The binder covers a largely hydrophobic patch of helix on the flagellar secretion chaperone FliS from Cellvibrionaceae, along with adjoining loops and some charged residues.

Target: MSIAATQAAAHLQQQADSISPYEVIALLLDGALERLQQAKTSFCAGNLHEAQELVNRTIAIVNGLRASLDMEKGGEVAVNLNAVYEYVAARLQEDNVDDPMAVLDEASRLLAEVKQGWDGIADTGPVRAVG

Starting antibody Fv: VH: EVQLVESGGGLVQPGGSLRLSCAASGFTSDFFIMHWVRQAPGKGLEWVAYIINLVSFKSYADSVKGRFTISADTSKNTAYLQMNSLRAEDTAVYYCARAPNRIGQLGVFDYWGQGTLVTVSS VL: DIQMTQSPSSLSASVGDRVTITCRASQSIGDDLAWYQQKPGKAPKLLIYSASTLQSGVPSRFSGSRSGTDFTLTISSLQPEDFATYYCQQSIYLSATFGQGTKVEIK

Modelled complex:
């Protein structure tokens, strides 16, 4: 492991002491995306039990993101995010899908779009009303 | 109805260990940020640690880093504080506290347990 | 680290008095400040969050305000049940910092 990689890991750990509520949402989104990627890898390797456990964890994270939305103060943005999260959770929970990899890819794409939008808003200040 | 219940406090010698538990019930989401906040006799409130479950992200006060470990079991809606190498200055009532789920309130504690007393004495 | 400096450390007051407690943050925290009430032997109770928003079930005699990094908790007419210790807390980070507390005692 290079010196640069070790310094990056130490820097990430230092962020734990300065995490705001806004960064919690970013952590949940990144956590879901990471677990979806791991689920795709496990599925391709034939480790179906591990893949399902990772999908179940992703569903729990998405439901946590839904629970954190302020539907009263978040307006149209909160409504749209709720719809995306609801769709992703429902797709990941479906039994007997024809193409499980396509479902994982779609979920990853949708959550990545949410993450990109969330990070873009962070450059202009905290987003209190959206969740 | 929402409840937080701490357990595991007691009397322990310096250098000893204790494990505190905080069991949550009545919450509608598996997502939580659980905190431990302590209060030494006659003193103010001191934040100790938090965990964001689901992603197992953790942070500790400088006074306890390397000695205390926070963890969570999402399936039981329970957080734990493993306290090792205990010192007299760790004597306190330990509260678990949880934020509301809404983003504008994630840094605020509207739910508290009853507290569990930890006494570190020879 | 954000330091929260509360004043006074204690005060004596009579039922009906207007009570003011202040809290100063060592740096800008916007409106991300909470106030708690704690009675002996009990857990703290949230009174105010976001500097001025009253928590559900808290009497309207409690109010909060901000001027820059200075925050104020006001009890407009002190009641017997308000004799307690009050804490401010920065909520801009999950790693919370509390003021040292203000004890409100009966005169």
């Amino acid at each position: 492991m290079s010196i640069a990689a070790t310094q990056a890991a130490a820097h990430l750990q230092q962020q734990a002491d300065s995490i705001s509520p806004y960064e919690v949402i970013a952590l949940l989104l990144d956590g879901a995306l990471e677990r979806l990627q791991q689920a795709k890898t496990s599925f391709c390797a034939g480790n179906l039990h591990e893949a399902q456990e990772l999908v179940n964890r992703t569903i729990a994270i998405v439901n946590g993101l839904r629970a954190s939305l302020d539907m009263e103060k978040g307006g149209e943005v909160a409504v749209n995010l709720n719809a995306v999260y609801e769709y992703v959770a429902a797709r990941l929970q479906e039994d007997n899908v024809d193409d499980p990899m396509a479902v994982l890819d779609e979920a990853s794409r949708l959550l990545a779009e949410v993450k990109q939008g969330w990070d873009g808003i962070a450059d202009t200040g905290p987003v209190r009303a959206v969740g | 109805e929402v409840q937080l219940v701490e357990s595991g406090g007691g009397l322990v010698q310096p250098g000893g260990s204790l494990r505190l538990s905080c069991a949550a019930s009545g919450f509608t989401s598996d997502f939580f940020i659980m905190h431990w906040v302590r209060q030494a006799p006659g003193k103010g409130l001191e934040w100790v640690a938090y965990i964001i479950n689901l992603v197992s992200f953790k942070s500790y006060a400088d006074s306890v880093k390397g000695r205390f470990t926070i963890s969570a079991d999402t399936s039981k809606n329970t957080a734990y504080l493993q306290m090792n190498s205990l010192r007299a200055e760790d004597t306190a009532v330990y509260y678990c506290a949880r934020a509301p789920n809404r983003i504008g309130q994630l840094g605020v504690f509207d739910y508290w347990g009853q507290g569990t007393l930890v006494t570190v004495s020879s | 680290d954000i330091q929260m400096t509360q004043s006074p450390s204690s005060l004596s007051a009579s039922v009906g008095d207007r009570v003011t407690i202040t809290c100063r943050a060592s740096q800008s925290i916007g409106d991300d400040l909470a106030w708690y009430q704690q009675k002996p032997g009990k857990a703290p109770k949230l009174l105010i969050y976001s500097a001025s928003t009253l928590q559900s079930g808290v009497p309207s005699r409690f109010s909060g305000s901000r001027s820059g990094t200075d925050f104020t908790l006001t009890i407009s007419s002190l009641q017997p049940e308000d004799f307690a210790t009050y804490y401010c807390q920065q909520s801009i980070y999950l790693s919370a910092t509390f003021g040292q507390g203000t004890k409100v005692e009966i005169k």

Every structure and binding effect described here is computed, not measured. Numbering is sequential along each chain; binder residues carry VH or VL, and unprefixed residues are the target's. Each trial mutates the template, the best design so far.

What happens with VH F57Y, VH G104A and VL I92K? The phenylalanine lies against A16, I19 and L27, the glycine has no stable contact, and the isoleucine grazes I19 through P21.

Prediction: Computed binding goes up, and this becomes the template. The tyrosine keeps I19 and L27, contacts with A16 disappear, and VH A104 forms a backbone hydrogen bond with G131. That bond may help, but no mutation is tested alone.

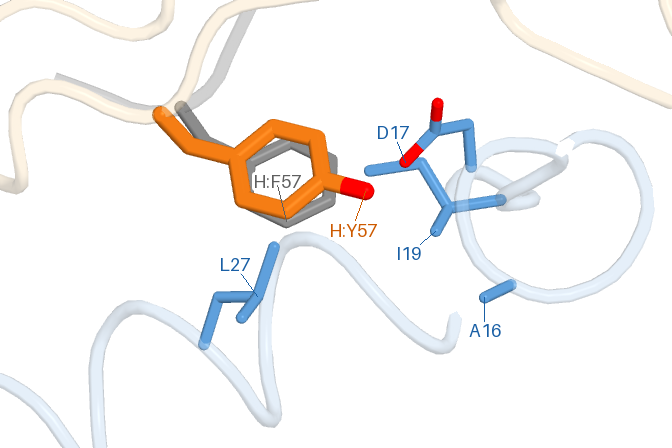
VH F57Y near A16, I19 and L27, with the old side chain gray, the new orange and the target blue. In every panel, a dashed line is a polar contact in that particular model; only those that persist from model to model count as bonds in the text.

How do VH Y50R, VH L54I, VH I103A and VH A104S fare together? The tyrosine touches I19, the leucine A60 and I61, and the alanine G131; the isoleucine reaches P21, Y22, I25, S68, W118 and G131.

Prediction: The design ranks worse. VH A103 loses P21, Y22 and W118, VH S104 lacks the G131 bond, and VH I54 trades A60 for L28. Reduced hydrophobic burial may contribute.

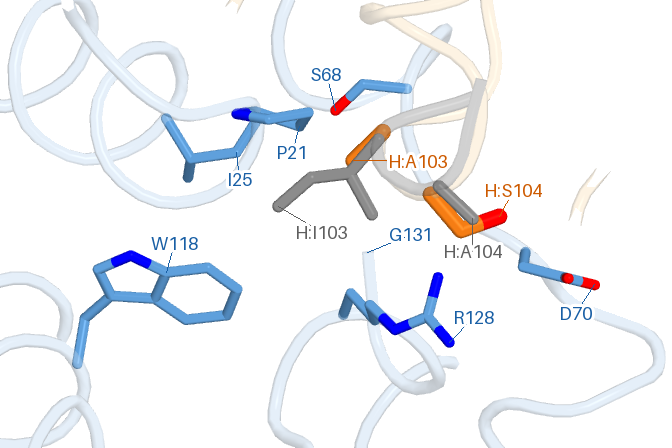
VH I103A and VH A104S near P21, I25, W118 and G131.

Does VH K58T matter, when the lysine has no lasting target contact?

Prediction: It ranks better and is carried forward. The threonine makes no lasting contact either, so the contacts do not explain the gain.

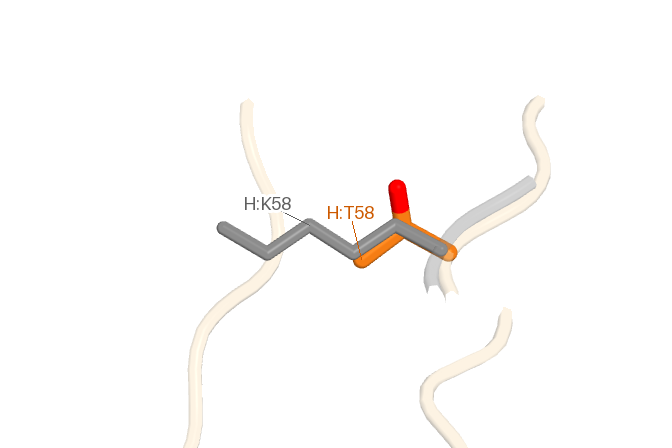
VH K58T, with no target residue close enough to draw.

What about VH L54F? The leucine rests on A60 and I61, its backbone hydrogen-bonded to R57.

Prediction: Computed binding drops sharply. Phenylalanine touches the same pair, while the backbone bond moves to R35. The rigid ring probably fits this helical surface less well.

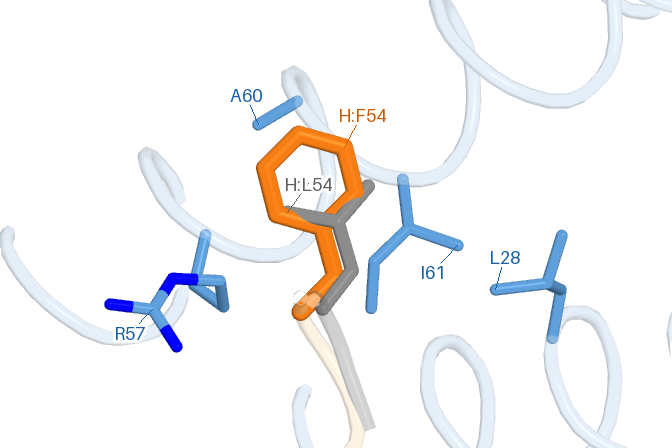
VH L54F near R57, A60 and I61.

What follows from VH Y57N, where the tyrosine spans I19 and L27?

Prediction: The modelled interface deteriorates. Asparagine retains only L27, and the salt bridge from VL D32 to R128 disappears. A short polar side chain likely covers this hydrophobic pair poorly.

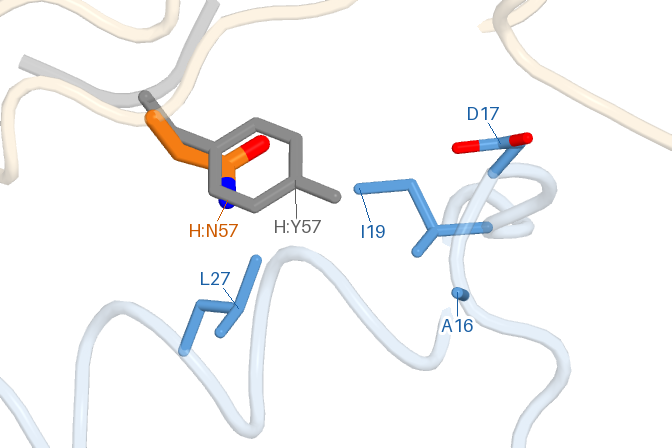
VH Y57N near I19 and L27.

Where do VH V55I, VH R102I, VH I103V and VL D31N lead? The valine touches L28, the arginine L69 and D70, and the isoleucine I25, S68, W118 and G131; the aspartate has no stable partner.

Prediction: The modelled interface improves, and all four enter the template. VH I55 adds L27 and I61, plausibly filling hydrophobic space with its extra carbon. VH I102 keeps only D70, VH V103 exchanges W118 for P21 while preserving its backbone bond to S68, and VH K65 gains a salt bridge with D17. The credit cannot be assigned to any one change.

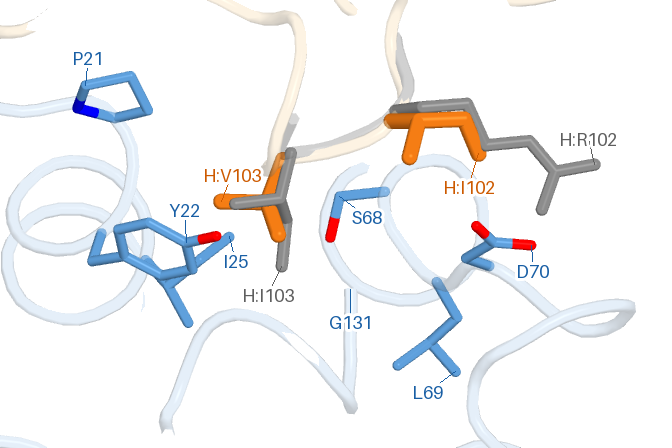
VH I103V and VH R102I near P21, I25, S68 and D70.

How about VH L54F with VH G107P and VL S95A? The leucine meets A60 and I61, the glycine skims P21, and the serine brushes S18.

Prediction: This ranks far worse. The proline and alanine make only glancing contacts, while VH V103 loses G131 and VH L106 loses V24. The phenylalanine, already unfavorable alone, is a likely contributor.

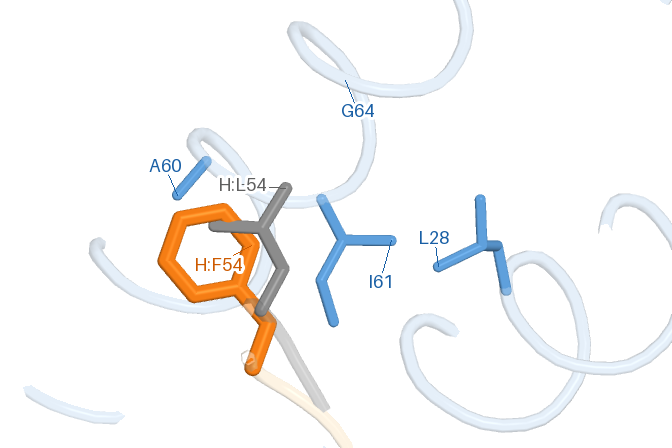
VH L54F near L28, A60, I61 and G64.

What does VH S29L do, replacing a serine that just brushes A67?

Prediction: Computed binding goes down. The leucine finds no stable partner, and nearby VH F31 shifts from L28 to N63, suggesting a disturbed loop.

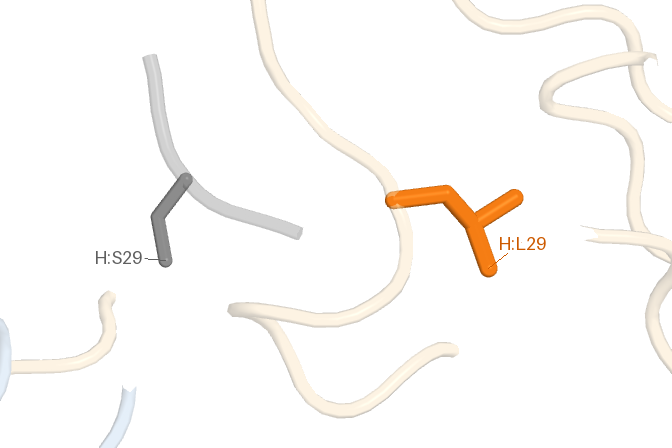
VH S29L, with the old binder laid onto the new pose and no target residue close enough to draw.

What comes of VH Y50G, VH S59A and VH L106I? The tyrosine contacts I19, the serine grazes D17, and the leucine covers P21 and V24.

Prediction: The modelled interface deteriorates greatly. VH I106 keeps both partners and VH A59 meets D17, but VH G50 loses I19. Removing the ring may leave a cavity.

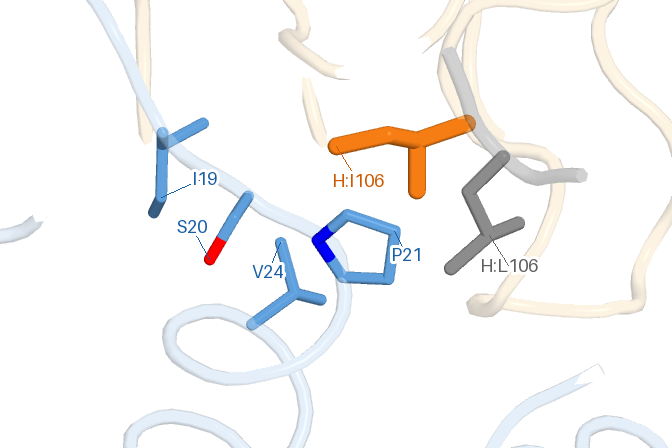
VH L106I near P21 and V24.

Does a hydroxyl make a difference in VH F31Y, where the ring lies on L28 and G64?

Prediction: Computed binding is about unchanged, and the template stays. Tyrosine keeps both contacts, so there seems to be room for the hydroxyl.

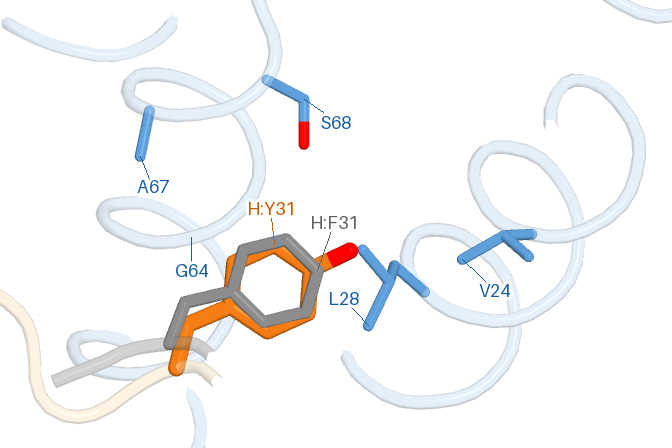
VH F31Y near L28 and G64.

What happens with VH I55V, VH Y57K, VH I102K and VH A104G? In order, the old residues contact L27, L28 and I61; I19 and L27; D70; and G131.

Prediction: The set is expected to impair binding. VH V55 keeps only L28, VH K57 only I19, and VH G104 loses the G131 bond. A new hydrogen bond from VH K102 to the L69 backbone apparently cannot compensate.

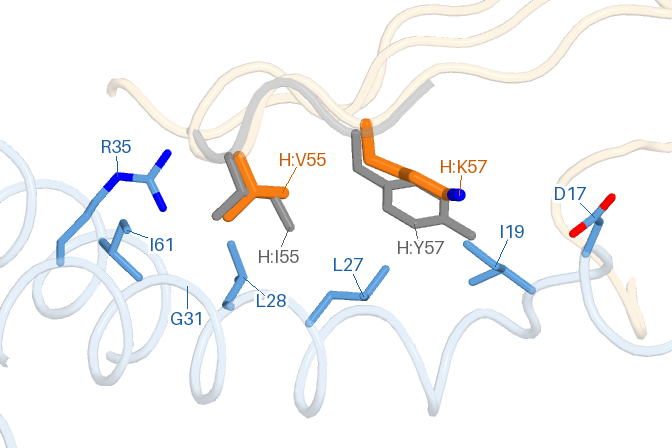
VH I55V and VH Y57K near I19, L27, L28 and I61.

How do VH Y50E, VH A104V, VH L106A and VL D32S compare with the template? The tyrosine touches I19, the alanine G131, the leucine P21 and V24, and the aspartate R128.

Prediction: They rank worse. VH E50 loses I19, VH A106 loses V24, and VH V104 touches G131 without the hydrogen bond. The salt bridges to R128 and D17 also vanish, so several losses may add up.

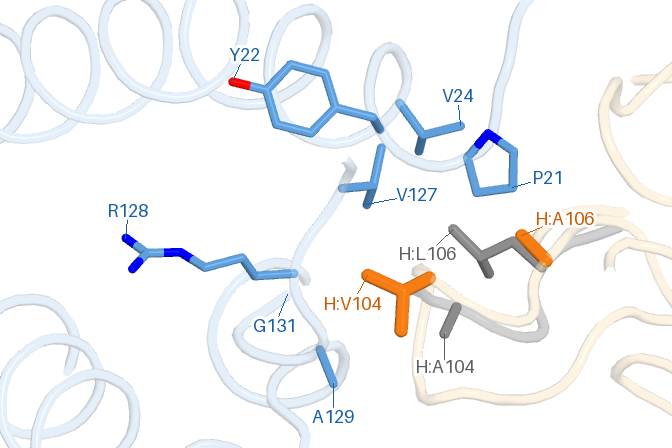
VH A104V and VH L106A near P21, V24 and G131.

What about VH L54K, VH Y57L and VL D32T? The leucine sits against A60 and I61, the tyrosine against I19 and L27, and the aspartate pairs with R128.

Prediction: Computed binding falls steeply. The binder cannot be placed reliably, so its new contacts are unknown. A charge beside A60 and I61 could be costly.

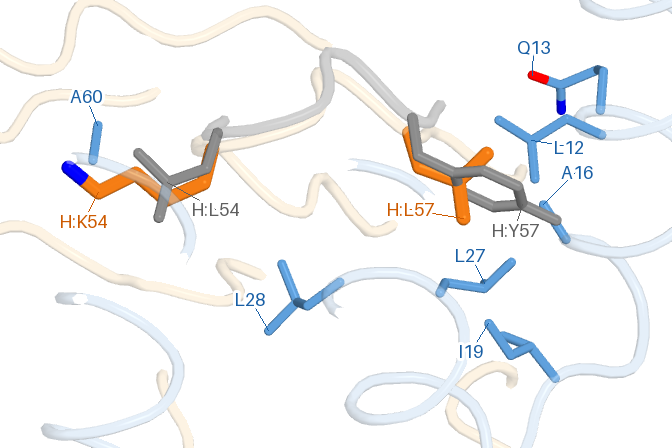
VH Y57L and VH L54K near I19, L27 and A60.

What results from VH L54M, VH I55V, VH Y57I and VL Y93F? The three VH residues together cover I19, L27, L28, A60 and I61, while the VL tyrosine touches S18 and I19.

Prediction: The design ranks far worse. Methionine keeps A60 and I61, but VH V55 and VH I57 only skim the target, and VL F93 loses I19. Looser packing around I19 and L27 is a plausible cause.

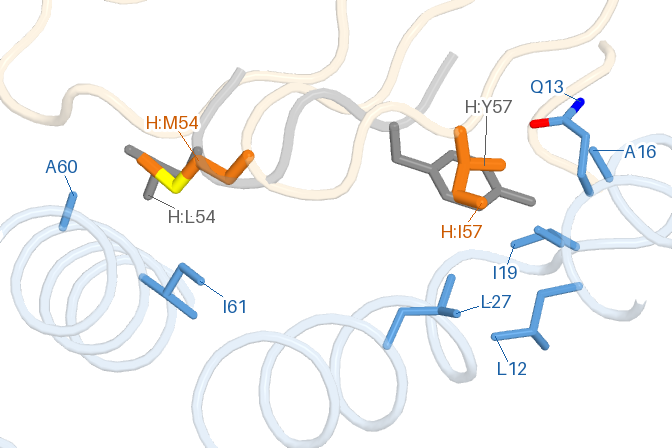
VH L54M and VH Y57I near I19, L27, A60 and I61.

How does VH I55W fare, where the isoleucine nestles among L27, L28 and I61?

Prediction: It is expected to diminish binding severely. Tryptophan keeps those partners and adds G31, but VH I52 loses V24, which VH F31 picks up. The bulky ring probably displaces neighboring packing.

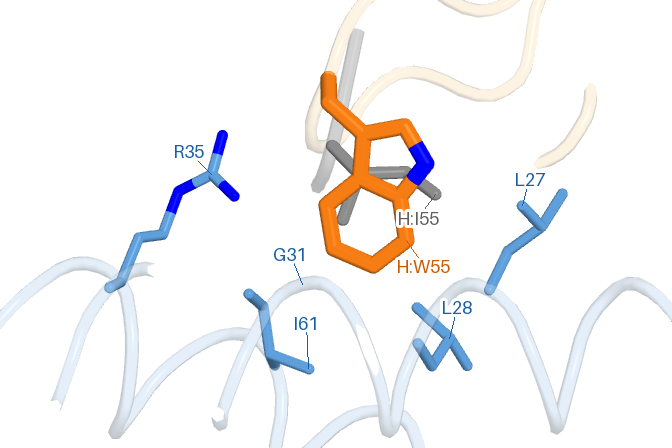
VH I55W near L27, L28, G31 and I61.

What do VH S29Y, VH F31L, VH I55V and VH Y57A bring? The serine grazes A67, the phenylalanine meets L28 and G64, and the other two cover I19, L27, L28 and I61.

Prediction: Computed binding goes far down. Valine holds L28 and I61, but the other new residues make faint contact at most. Losing two contacting rings likely uncovers hydrophobic surface.

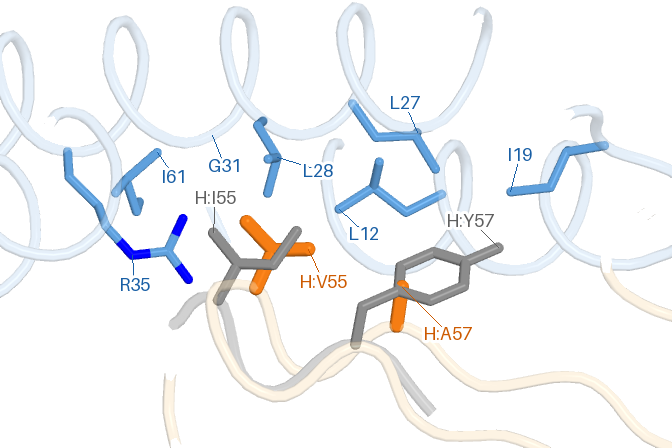
VH I55V and VH Y57A near I19, L27, L28 and I61.

What follows from VH F31H, VH L106M, VL D32E and VL Y93L? In order, the old residues touch L28 and G64; P21 and V24; R128; and S18 and I19.

Prediction: The design ranks about the same, and the template stays. Methionine keeps P21 and V24, leucine keeps only S18, and histidine and glutamate have no stable partners. The contacts do not explain why these losses are tolerated.

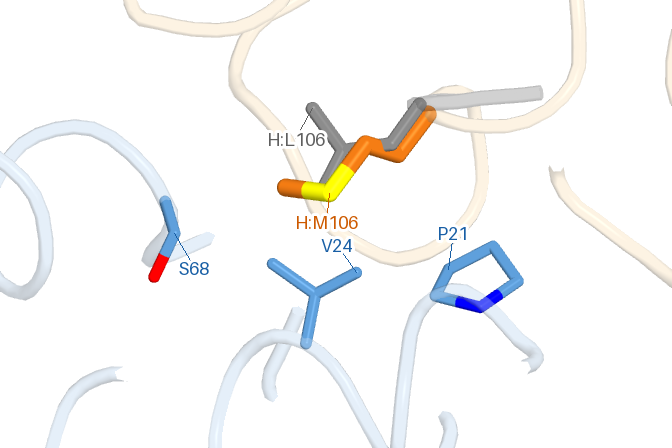
VH L106M near P21, V24 and S68.

The best design comes from the sixth trial and ranks far better than the start, with a confidently modelled interface. It carries VH V55I, VH F57Y, VH K58T, VH R102I, VH I103V, VH G104A, VL D31N and VL I92K.

Final Fv: VH: EVQLVESGGGLVQPGGSLRLSCAASGFTSDFFIMHWVRQAPGKGLEWVAYIINLISYTSYADSVKGRFTISADTSKNTAYLQMNSLRAEDTAVYYCARAPNIVAQLGVFDYWGQGTLVTVSS VL: DIQMTQSPSSLSASVGDRVTITCRASQSIGNDLAWYQQKPGKAPKLLIYSASTLQSGVPSRFSGSRSGTDFTLTISSLQPEDFATYYCQQSKYLSATFGQGTKVEIK

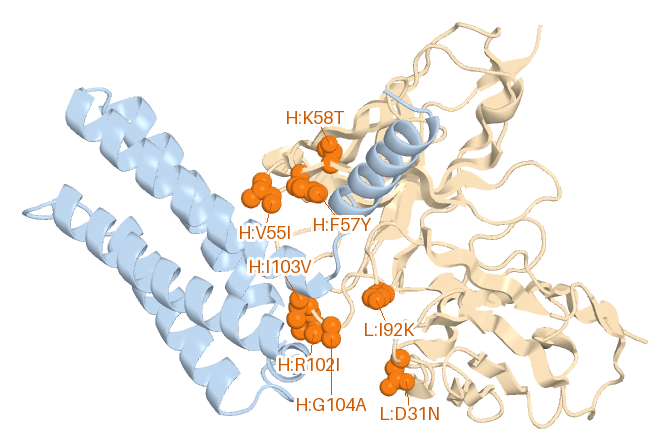
The final complex, target pale blue and binder pale orange, with mutated side chains as orange spheres.

What, then, does this target want? The predictions favor closely sized hydrophobic side chains in CDR-H2: VH L54 on A60 and I61, VH I55 among L27, L28 and I61, and aromatic VH Y57 across I19 and L27. They also favor VH T58, for unclear reasons.

On evidence from combined mutations, they favor VH Y50 against I19, aliphatic VH V103 and VH L106 over P21, V24 and I25, and small VH A104 bonded to G131. The best model also retains backbone bonds from VH V103 to S68 and from VL L94 to I19. VH position 31 appears more tolerant, and the R128 salt bridge may be dispensable. The predictions argue against large rings at VH 54 and 55, leucine at VH 29, and removing the rings at VH 50 and 57.